The target was a DUF6916 family protein from Tistrella mobilis, possibly a single domain of it, and the binder was an antibody Fv.

Target sequence: MQPDTRTFAIPSASDFESALGTTFVVPGETPDAPIEILTLRRVERRKPSPPAFAEHFSLILRGSRTDVSIDPQMVLLEHETLGVLHLFMSPFGLTPEGLVRYQIVFA

Starting Fv: VH: EVKLQESGGGLVQPGGSLKLSCATSGFTFSDYFMYWVRQTPEKRLEWVAYISTEGSATYYPDTVKGRFTISRDNAKNTLYLQMSRLKSEDTAMYYCAREDDYSPLDYWGQGTTVTVSS VL: DIVLTQSPSSLSASLGDTITITCHASQNVYDLLSWYQQKPGNIPKLLIYKASSLLTGVPSRFSGSGSGTGFTLTISSLQPEDIATYYCQQNYRRHNTFGGGTKLEIK

Predicted complex (target, then binder):
Amino acid sequence: MQPDTRTFAIPSASDFESALGTTFVVPGETPDAPIEILTLRRVERRKPSPPAFAEHFSLILRGSRTDVSIDPQMVLLEHETLGVLHLFMSPFGLTPEGLVRYQIVFA
Amino acid sequence: EVKLQESGGGLVQPGGSLKLSCATSGFTFSDYFMYWVRQTPEKRLEWVAYISTEGSATYYPDTVKGRFTISRDNAKNTLYLQMSRLKSEDTAMYYCAREDDYSPLDYWGQGTTVTVSS
Amino acid sequence: DIVLTQSPSSLSASLGDTITITCHASQNVYDLLSWYQQKPGNIPKLLIYKASSLLTGVPSRFSGSGSGTGFTLTISSLQPEDIATYYCQQNYRRHNTFGGGTKLEIK
């Protein structure tokens, strides 16, 4: 038996596209009181600027609360299949219902 | 006014194919995830497919995976469900439905009936 | 998949009664649970989202409660127009599964 010692790889744009419509939990102080539950709504791919060939894409996530807006910061995100991610996330608007839209950019 | 209207149902023999359409109006269709949900003769509700806003991701339960294909034409504000290798257990009323943001399915069409019978 | 078990499967009650319908989720769905009403011959209609939030136009005699794995729909002062089948649906994981339904009859 050999434990899995692989370094966590950042998910690709395709990995996130497979997760469209799924939820990401921003954990709170207790497991049953998360800060937010976000739904992945869109993966936006962009051409990298030369000379870079790294994949450039953004995630658009939508919050579930009208009374909370998470300031720009590193956030822990728990996901059913993608595991635990620690990514910089920022708000960038509201839905008509008052839910916060968030963005995570991969350069 | 939000409207969803399904069409294309009918009587088909086992192993047959049908393509359902859902014409939409009254909202920006390309902003919404769309669903097909069916109601069996026993009145159980089952989702059968959903599709992301741009159509880049589609999802199916194991019961229909490989047999059903959801698609959308955002220029025509229309959702589709291609059904193949139909079985008697696919007999149901088929609804298209809109997912509103964090909310559940807030608008449903009137449904179209699919009957799979010898 | 998250399995939703509704109880009871059918219920007969008198006008003016208060009744409760339960929905049990096989896994934590937080407060991401919705209730639908389907009157005979009609399409399903959303009543409650996020466990307890009434949709605009839904009479206040309807209420929802619960979080995690246990949820309740309560109808007070039962009216003739409340004859319907009621369904719960989880909105936490993709495969937005439905409960099996509870058929309400007025005797």

The target site comprised helical residues E17 to A19, strand residues including G21 to T23, V25, I37, R41, R42 and R62, and loop residues including L20, P34, S64, E80 and E97. Numbering runs sequentially along each chain rather than following an antibody scheme. All structures and binding outcomes came from computation, not measurement. The starting Fv served as the first lead.

## Mutant 1

Heavy-chain D31->M/Y32->D ranked about level with the current lead and was not kept. Both CDR-H1 positions only grazed target R41 before and after, and M31 lost a marginal approach to target R42. Moving the negative charge along this rim created no salt bridge.

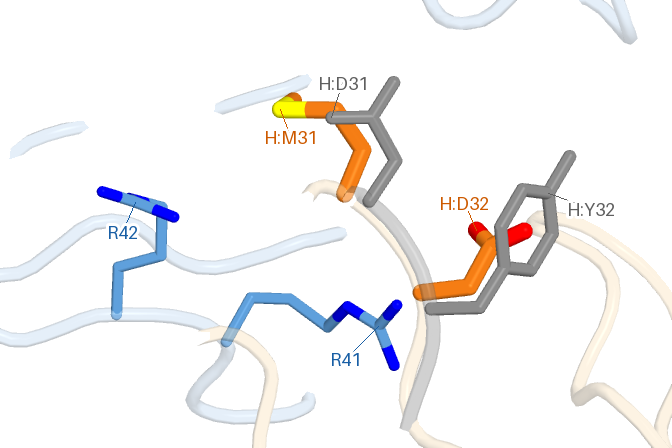
Heavy-chain D31->M/Y32->D beside target R41 and R42, with old side chains gray, new ones orange and target residues blue. In every panel, a dashed line is a polar contact in that particular model; the text goes by what most predictions agree on, which may be fewer bonds.

## Mutant 2

Light-chain N91->Q left predicted binding essentially unchanged and was set aside. In CDR-L3, N91 had no stable target contact, and the longer amide only just reached target T23.

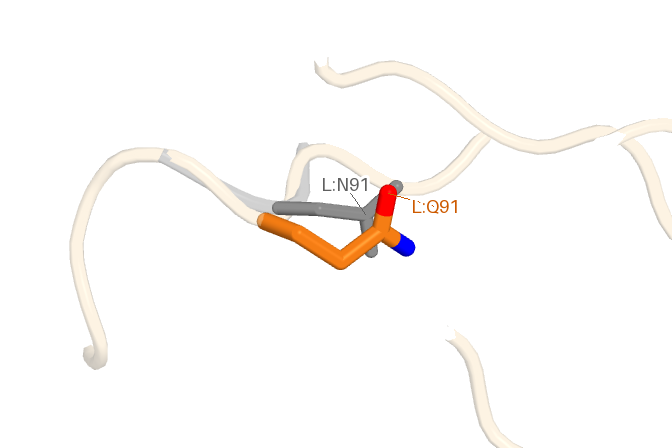
Light-chain N91->Q, with no target residue near enough to be drawn.

## Mutant 3

Heavy-chain Y59->N/light-chain Y92->W was predicted to weaken binding greatly and was dropped. Heavy-chain Y59 in CDR-H2 had hydrogen-bonded to the backbone of target E17 and S18, while light-chain Y92 in CDR-L3 lay against target T23 and V25. The mutant could not be docked reliably, so neither asparagine's shorter reach nor tryptophan's bulk could be singled out.

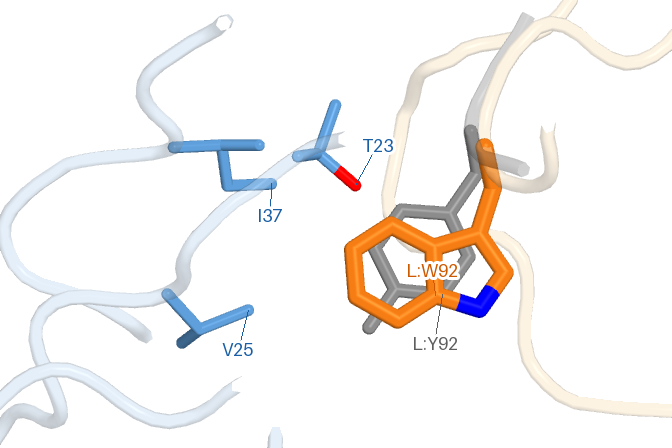
Light-chain Y92->W with target T23, V25 and I37.

## Mutant 4

Heavy-chain S52->D/A57->E gave a large predicted loss and was discarded. Both small CDR-H2 residues had rested against target L20. No dependable complex emerged, but carboxylates beside a leucine, and near acidic target E17, were plausibly costly to bury.

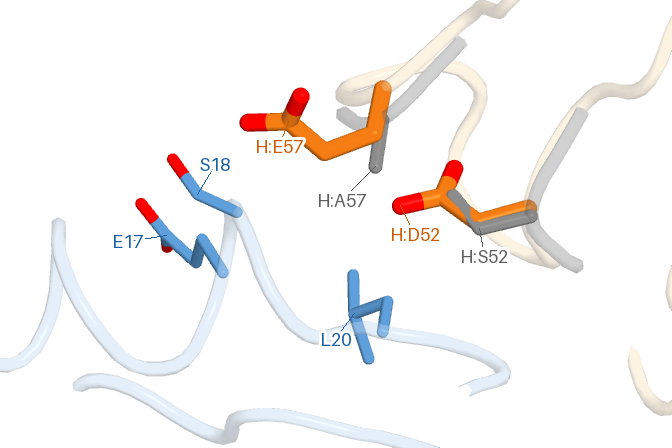
Heavy-chain S52->D/A57->E with target E17, S18 and L20.

## Mutant 5

Heavy-chain E54->D/light-chain L32->M ranked far lower and was not retained. Heavy-chain E54 had formed a salt bridge with target R42, and light-chain L32 in CDR-L1 had met target I37. Both substitutions conserved chemistry while altering reach or shape, but the mutant's placement was too uncertain to explain the loss.

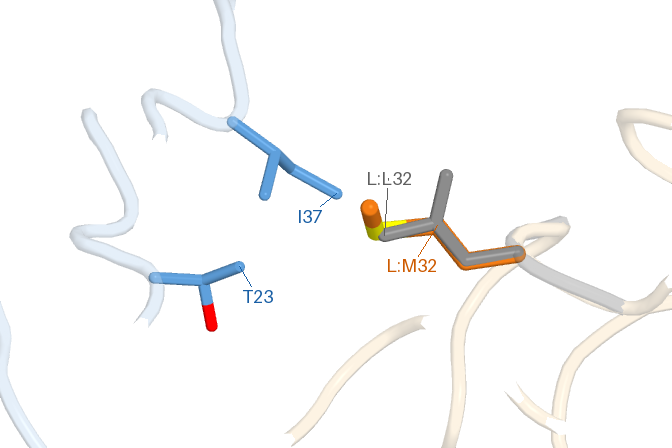
Light-chain L32->M, laid onto the earlier design's pose, with target T23 and I37.

## Mutant 6

Heavy-chain S52->N/light-chain Y92->F ranked about the same as the current lead, which stayed in place. Light-chain F92 preserved the backbone hydrogen bond to target T23 and the packing against T23 and V25, and also reached I37. Heavy-chain N52 only brushed target L20, against which serine had packed.

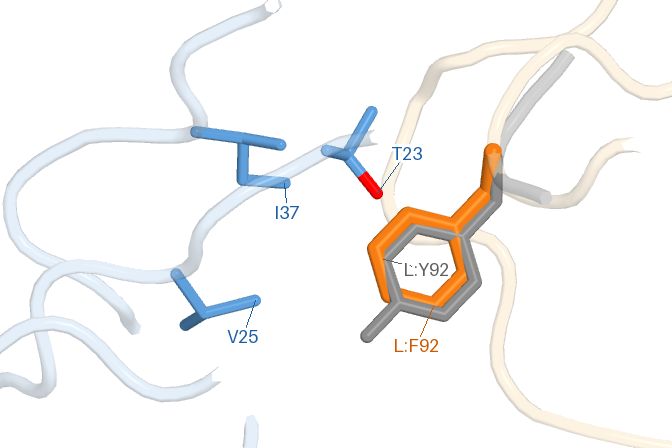
Light-chain Y92->F with target T23, V25 and I37.

## Mutant 7

Light-chain Y92->F alone was predicted to strengthen binding and became the current lead. The ring again reached target I37 while keeping its contacts with T23 and V25. Removing the hydroxyl probably suited this largely nonpolar patch, and it spared the hydrogen bond, which came from the backbone. By comparison, heavy-chain S52->N appeared to have cancelled the benefit in mutant 6.

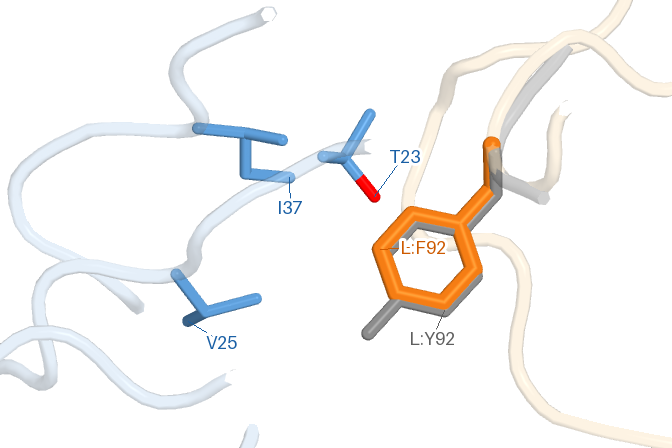
Light-chain Y92->F beside target T23, V25 and I37.

## Mutant 8

Heavy-chain F33->W/D101->R gave a predicted loss and was dropped. In CDR-H3, D101 had formed salt bridges with target R41 and R101. Arginine gave these up and lay against target P96 and E97, keeping the backbone hydrogen bond to R62. In CDR-H1, W33 matched phenylalanine's contacts with target L20, G21 and R41, but heavy-chain S52 lost target L20 and heavy-chain Y59 lost its bond to target S18. Charge reversal, ring bulk or both could have been responsible.

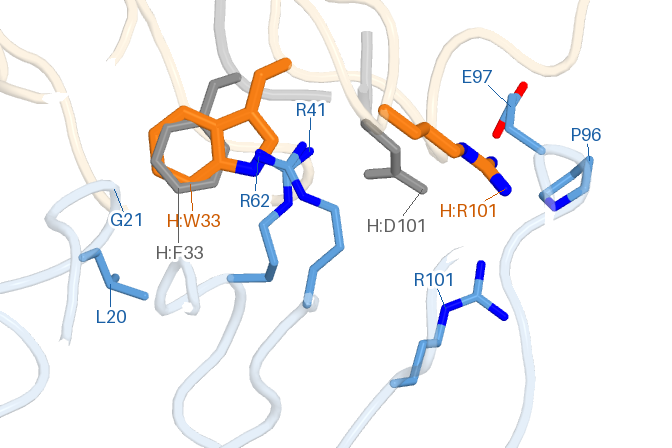
Heavy-chain F33->W/D101->R with target residues including L20, R41, R62, E97 and R101.

## Mutant 9

Light-chain R93->M was expected to be a weaker binder and was not kept. Methionine still lay against target E80 but could not replace arginine's salt bridge, suggesting that this CDR-L3 position contributed through charge as well as packing.

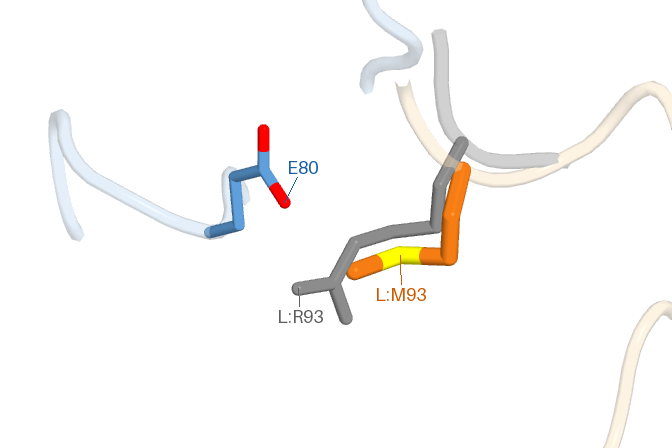
Light-chain R93->M with target E80.

## Mutant 10

Heavy-chain T53->D/light-chain H95->P gave a predicted gain and became the current lead. Heavy-chain T53 had skimmed target R41 and R42, and D53 skimmed only R42. Light-chain position 95 had no stable target contact with either residue. Heavy-chain Y59 lost its bond to target S18, and light-chain F92 lost target I37. The contacts did not explain the gain, although an acid near arginines or a stiffer CDR-L3 might have helped.

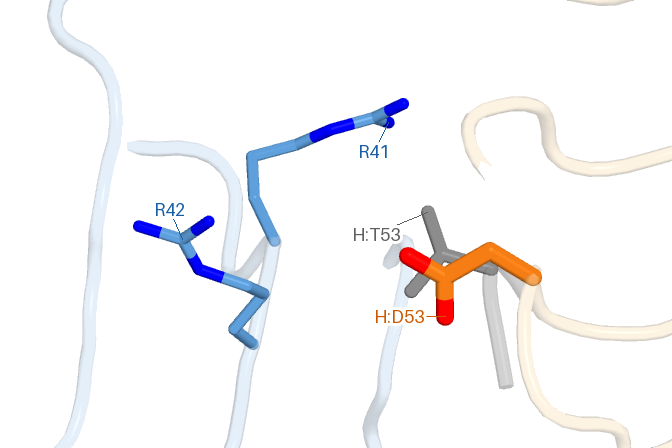
Heavy-chain T53->D with target R41 and R42.

## Mutant 11

Light-chain L32->I/F92->I ranked far lower and was discarded. I32 still met target I37, and I92 kept the backbone hydrogen bond and packing with target T23 but no longer reached V25. The shorter, branched side chain probably covered this strand less well than a ring, though the effect of I32 was not separated.

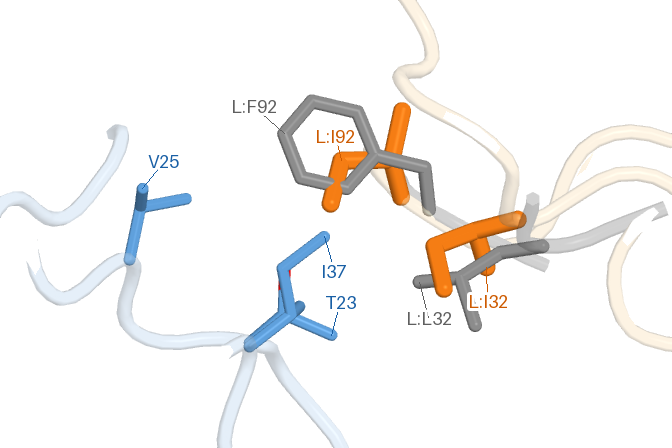
Light-chain L32->I/F92->I with target T23, V25 and I37.

## Mutant 12

Light-chain Y30->W/R94->G was expected to be a much weaker binder and was not retained. Y30 in CDR-L1 had covered target V25, P34 and I37, while R94 in CDR-L3 had hydrogen-bonded to the target S18 backbone and lain against T22. Glycine removed that side chain and tryptophan may have crowded the nonpolar patch, but no trustworthy complex was obtained to distinguish these effects.

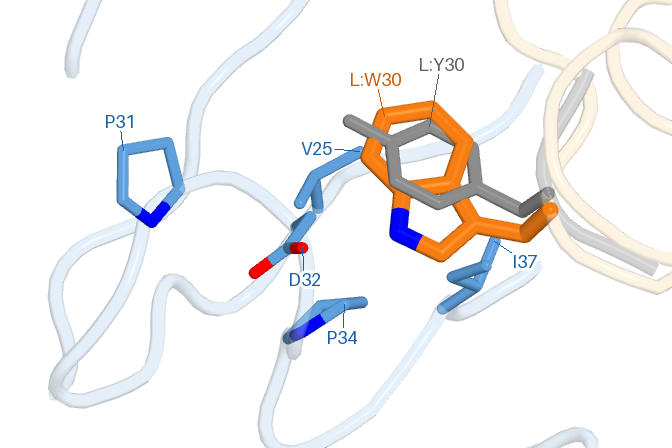
Light-chain Y30->W with target V25, P31, D32, P34 and I37.

## Mutant 13

Heavy-chain F33->W/light-chain F92->Y produced a large predicted loss and was dropped. Light-chain Y92 reversed the substitution from mutant 7 and lost target V25 while holding T23. Heavy-chain W33 retained target L20, G21 and R41, but heavy-chain S52 again lost L20, as in mutant 8. The recurrence suggested that the larger ring disturbed neighboring packing, although tryptophan was never tested alone.

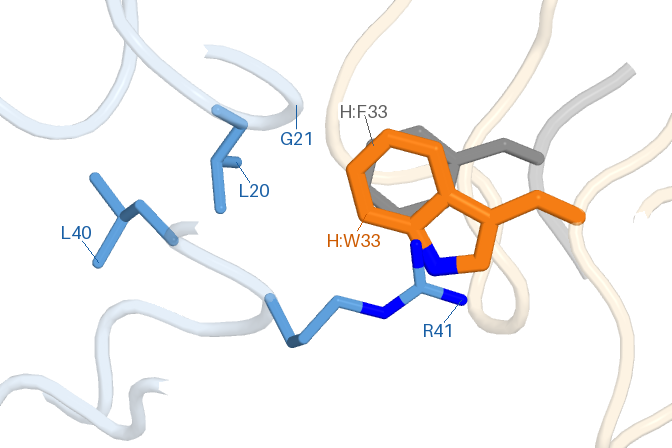
Heavy-chain F33->W with target L20, G21, L40 and R41.

## Mutant 14

Light-chain Y30->G/R93->N was predicted to weaken binding sharply and was set aside. It removed both the ring covering target V25, P34 and I37 and the arginine that paired with target E80 and hydrogen-bonded to T23. The mutant could not be placed with confidence, consistent with a loss of both nonpolar and charged anchoring.

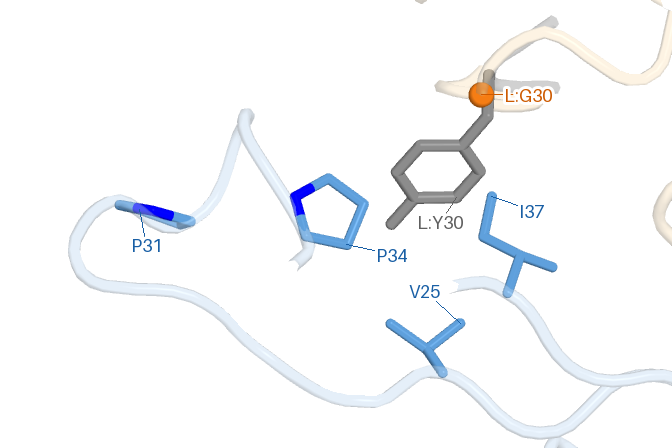
Light-chain Y30->G with target V25, P31, P34 and I37.

## Mutant 15

Heavy-chain Y50->M/light-chain Y30->N ranked lower and was not kept. Heavy-chain Y50 in CDR-H2 had hydrogen-bonded to the target L20 backbone, whereas methionine, lacking a hydroxyl, only grazed L20. Light-chain N30 kept target I37 but lost V25 and P34. A new salt bridge between heavy-chain D101 and target R62 evidently did not compensate.

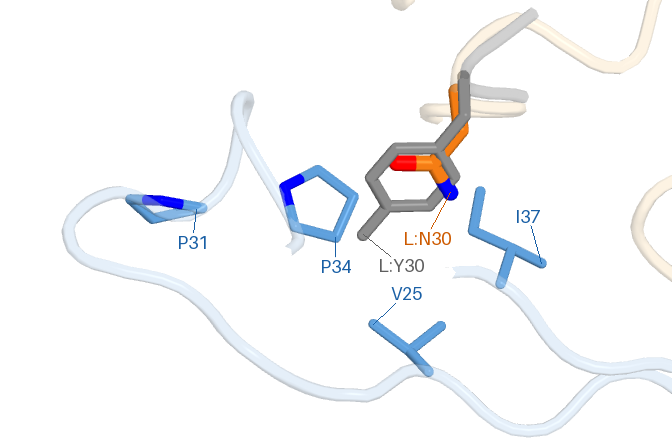
Light-chain Y30->N with target V25, P31, P34 and I37.

## Mutant 16

Heavy-chain E54->L/A57->G was expected to be a stronger binder and became the current lead. E54 had by then lost steady contact with the target, and leucine packed against target R42, plausibly along its aliphatic stem. G57 gave up alanine's packing against target L20 and only skimmed L20 and E17. New nonpolar contact, added CDR-H2 flexibility or both may have accounted for the gain.

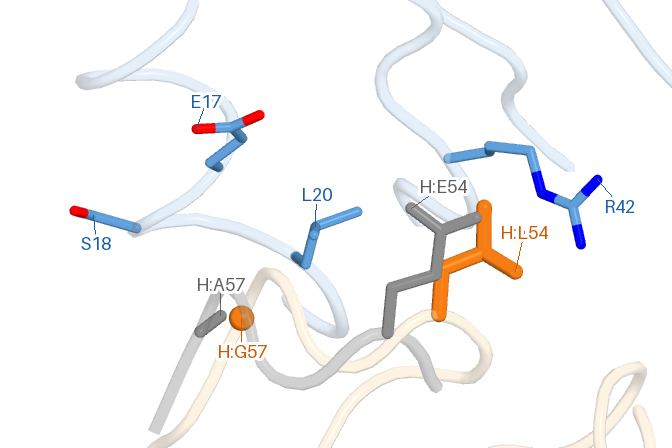
Heavy-chain E54->L/A57->G with target E17, S18, L20 and R42.

## Mutant 17

Heavy-chain D53->Q/E99->Y was predicted to weaken binding and was dropped. In the current lead, D53 formed a salt bridge with target R42, and E99 in CDR-H3 formed one with target R41. Q53 instead hydrogen-bonded to the R41 backbone, and Y99 scarcely reached R41. Neutral residues seemed a poorer match for these arginines, though the two effects were not separated.

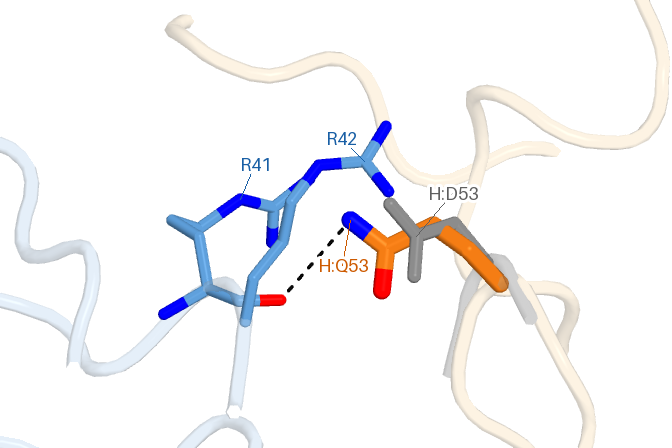
Heavy-chain D53->Q with target R41 and R42.

## Mutant 18

Light-chain R94->P gave a large predicted loss and was discarded. Proline still lay against target T22 but could not donate the hydrogen bond to the S18 backbone. Heavy-chain Y50 gained packing against target G21, while light-chain K50 lost its packing against target S64. The missing bond, perhaps with an altered CDR-L3 shape, was the likely cause.

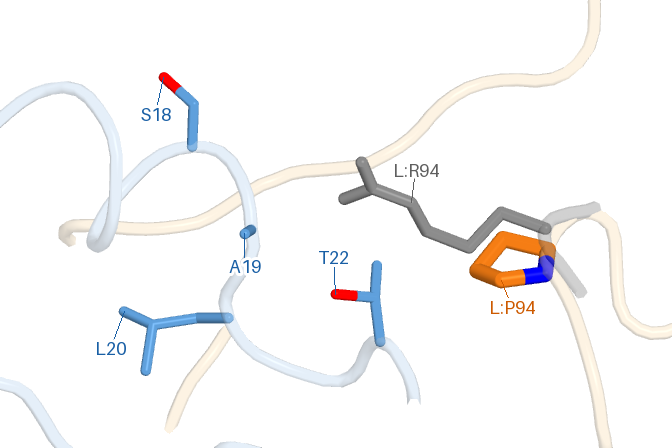
Light-chain R94->P with target S18, A19, L20 and T22.

## Final design and target preferences

Mutant 16 was the best design overall, carrying heavy-chain T53->D/E54->L/A57->G and light-chain Y92->F/H95->P. It ranked far higher than the starting Fv, and its interface was modelled with confidence.

Final Fv: VH: EVKLQESGGGLVQPGGSLKLSCATSGFTFSDYFMYWVRQTPEKRLEWVAYISDLGSGTYYPDTVKGRFTISRDNAKNTLYLQMSRLKSEDTAMYYCAREDDYSPLDYWGQGTTVTVSS VL: DIVLTQSPSSLSASLGDTITITCHASQNVYDLLSWYQQKPGNIPKLLIYKASSLLTGVPSRFSGSGSGTGFTLTISSLQPEDIATYYCQQNFRRPNTFGGGTKLEIK

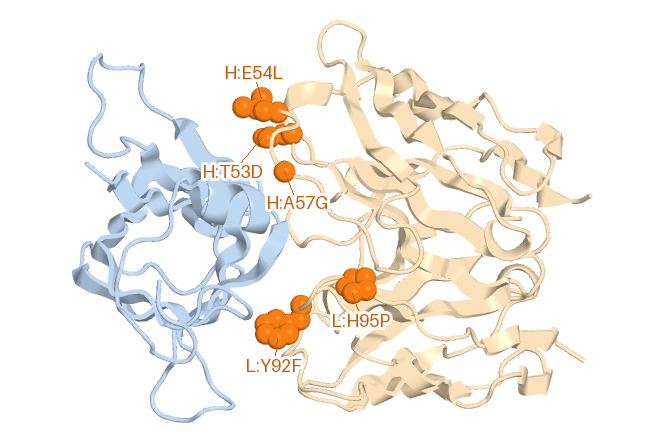
The final complex, with the target pale blue, the binder pale orange and side chains that differ from the start as orange spheres.

The predictions favored aromatic cover for target T23, V25, P34 and I37, supplied by light-chain Y30 and F92, with light-chain L32 alongside. They also favored light-chain arginines at 93, to pair with target E80, and at 94, to bond to the target S18 backbone. Both were supported by single substitutions, as was F92.

Evidence for the heavy chain came from paired substitutions and was less certain. Around target L20, the predictions favored heavy-chain F33, a hydrogen-bonding Y50 and small, uncharged residues at 52 and 57. Target R41 and R42 were best matched by acidic heavy-chain D53 and E99, with nonpolar L54 against R42 and D101 nearby at R62.

The predictions argued against acids beside target L20, neutralizing or reversing the paired charges, tryptophan at heavy-chain 33, markedly larger or smaller residues at light-chain 30 and 92, and proline at light-chain 94.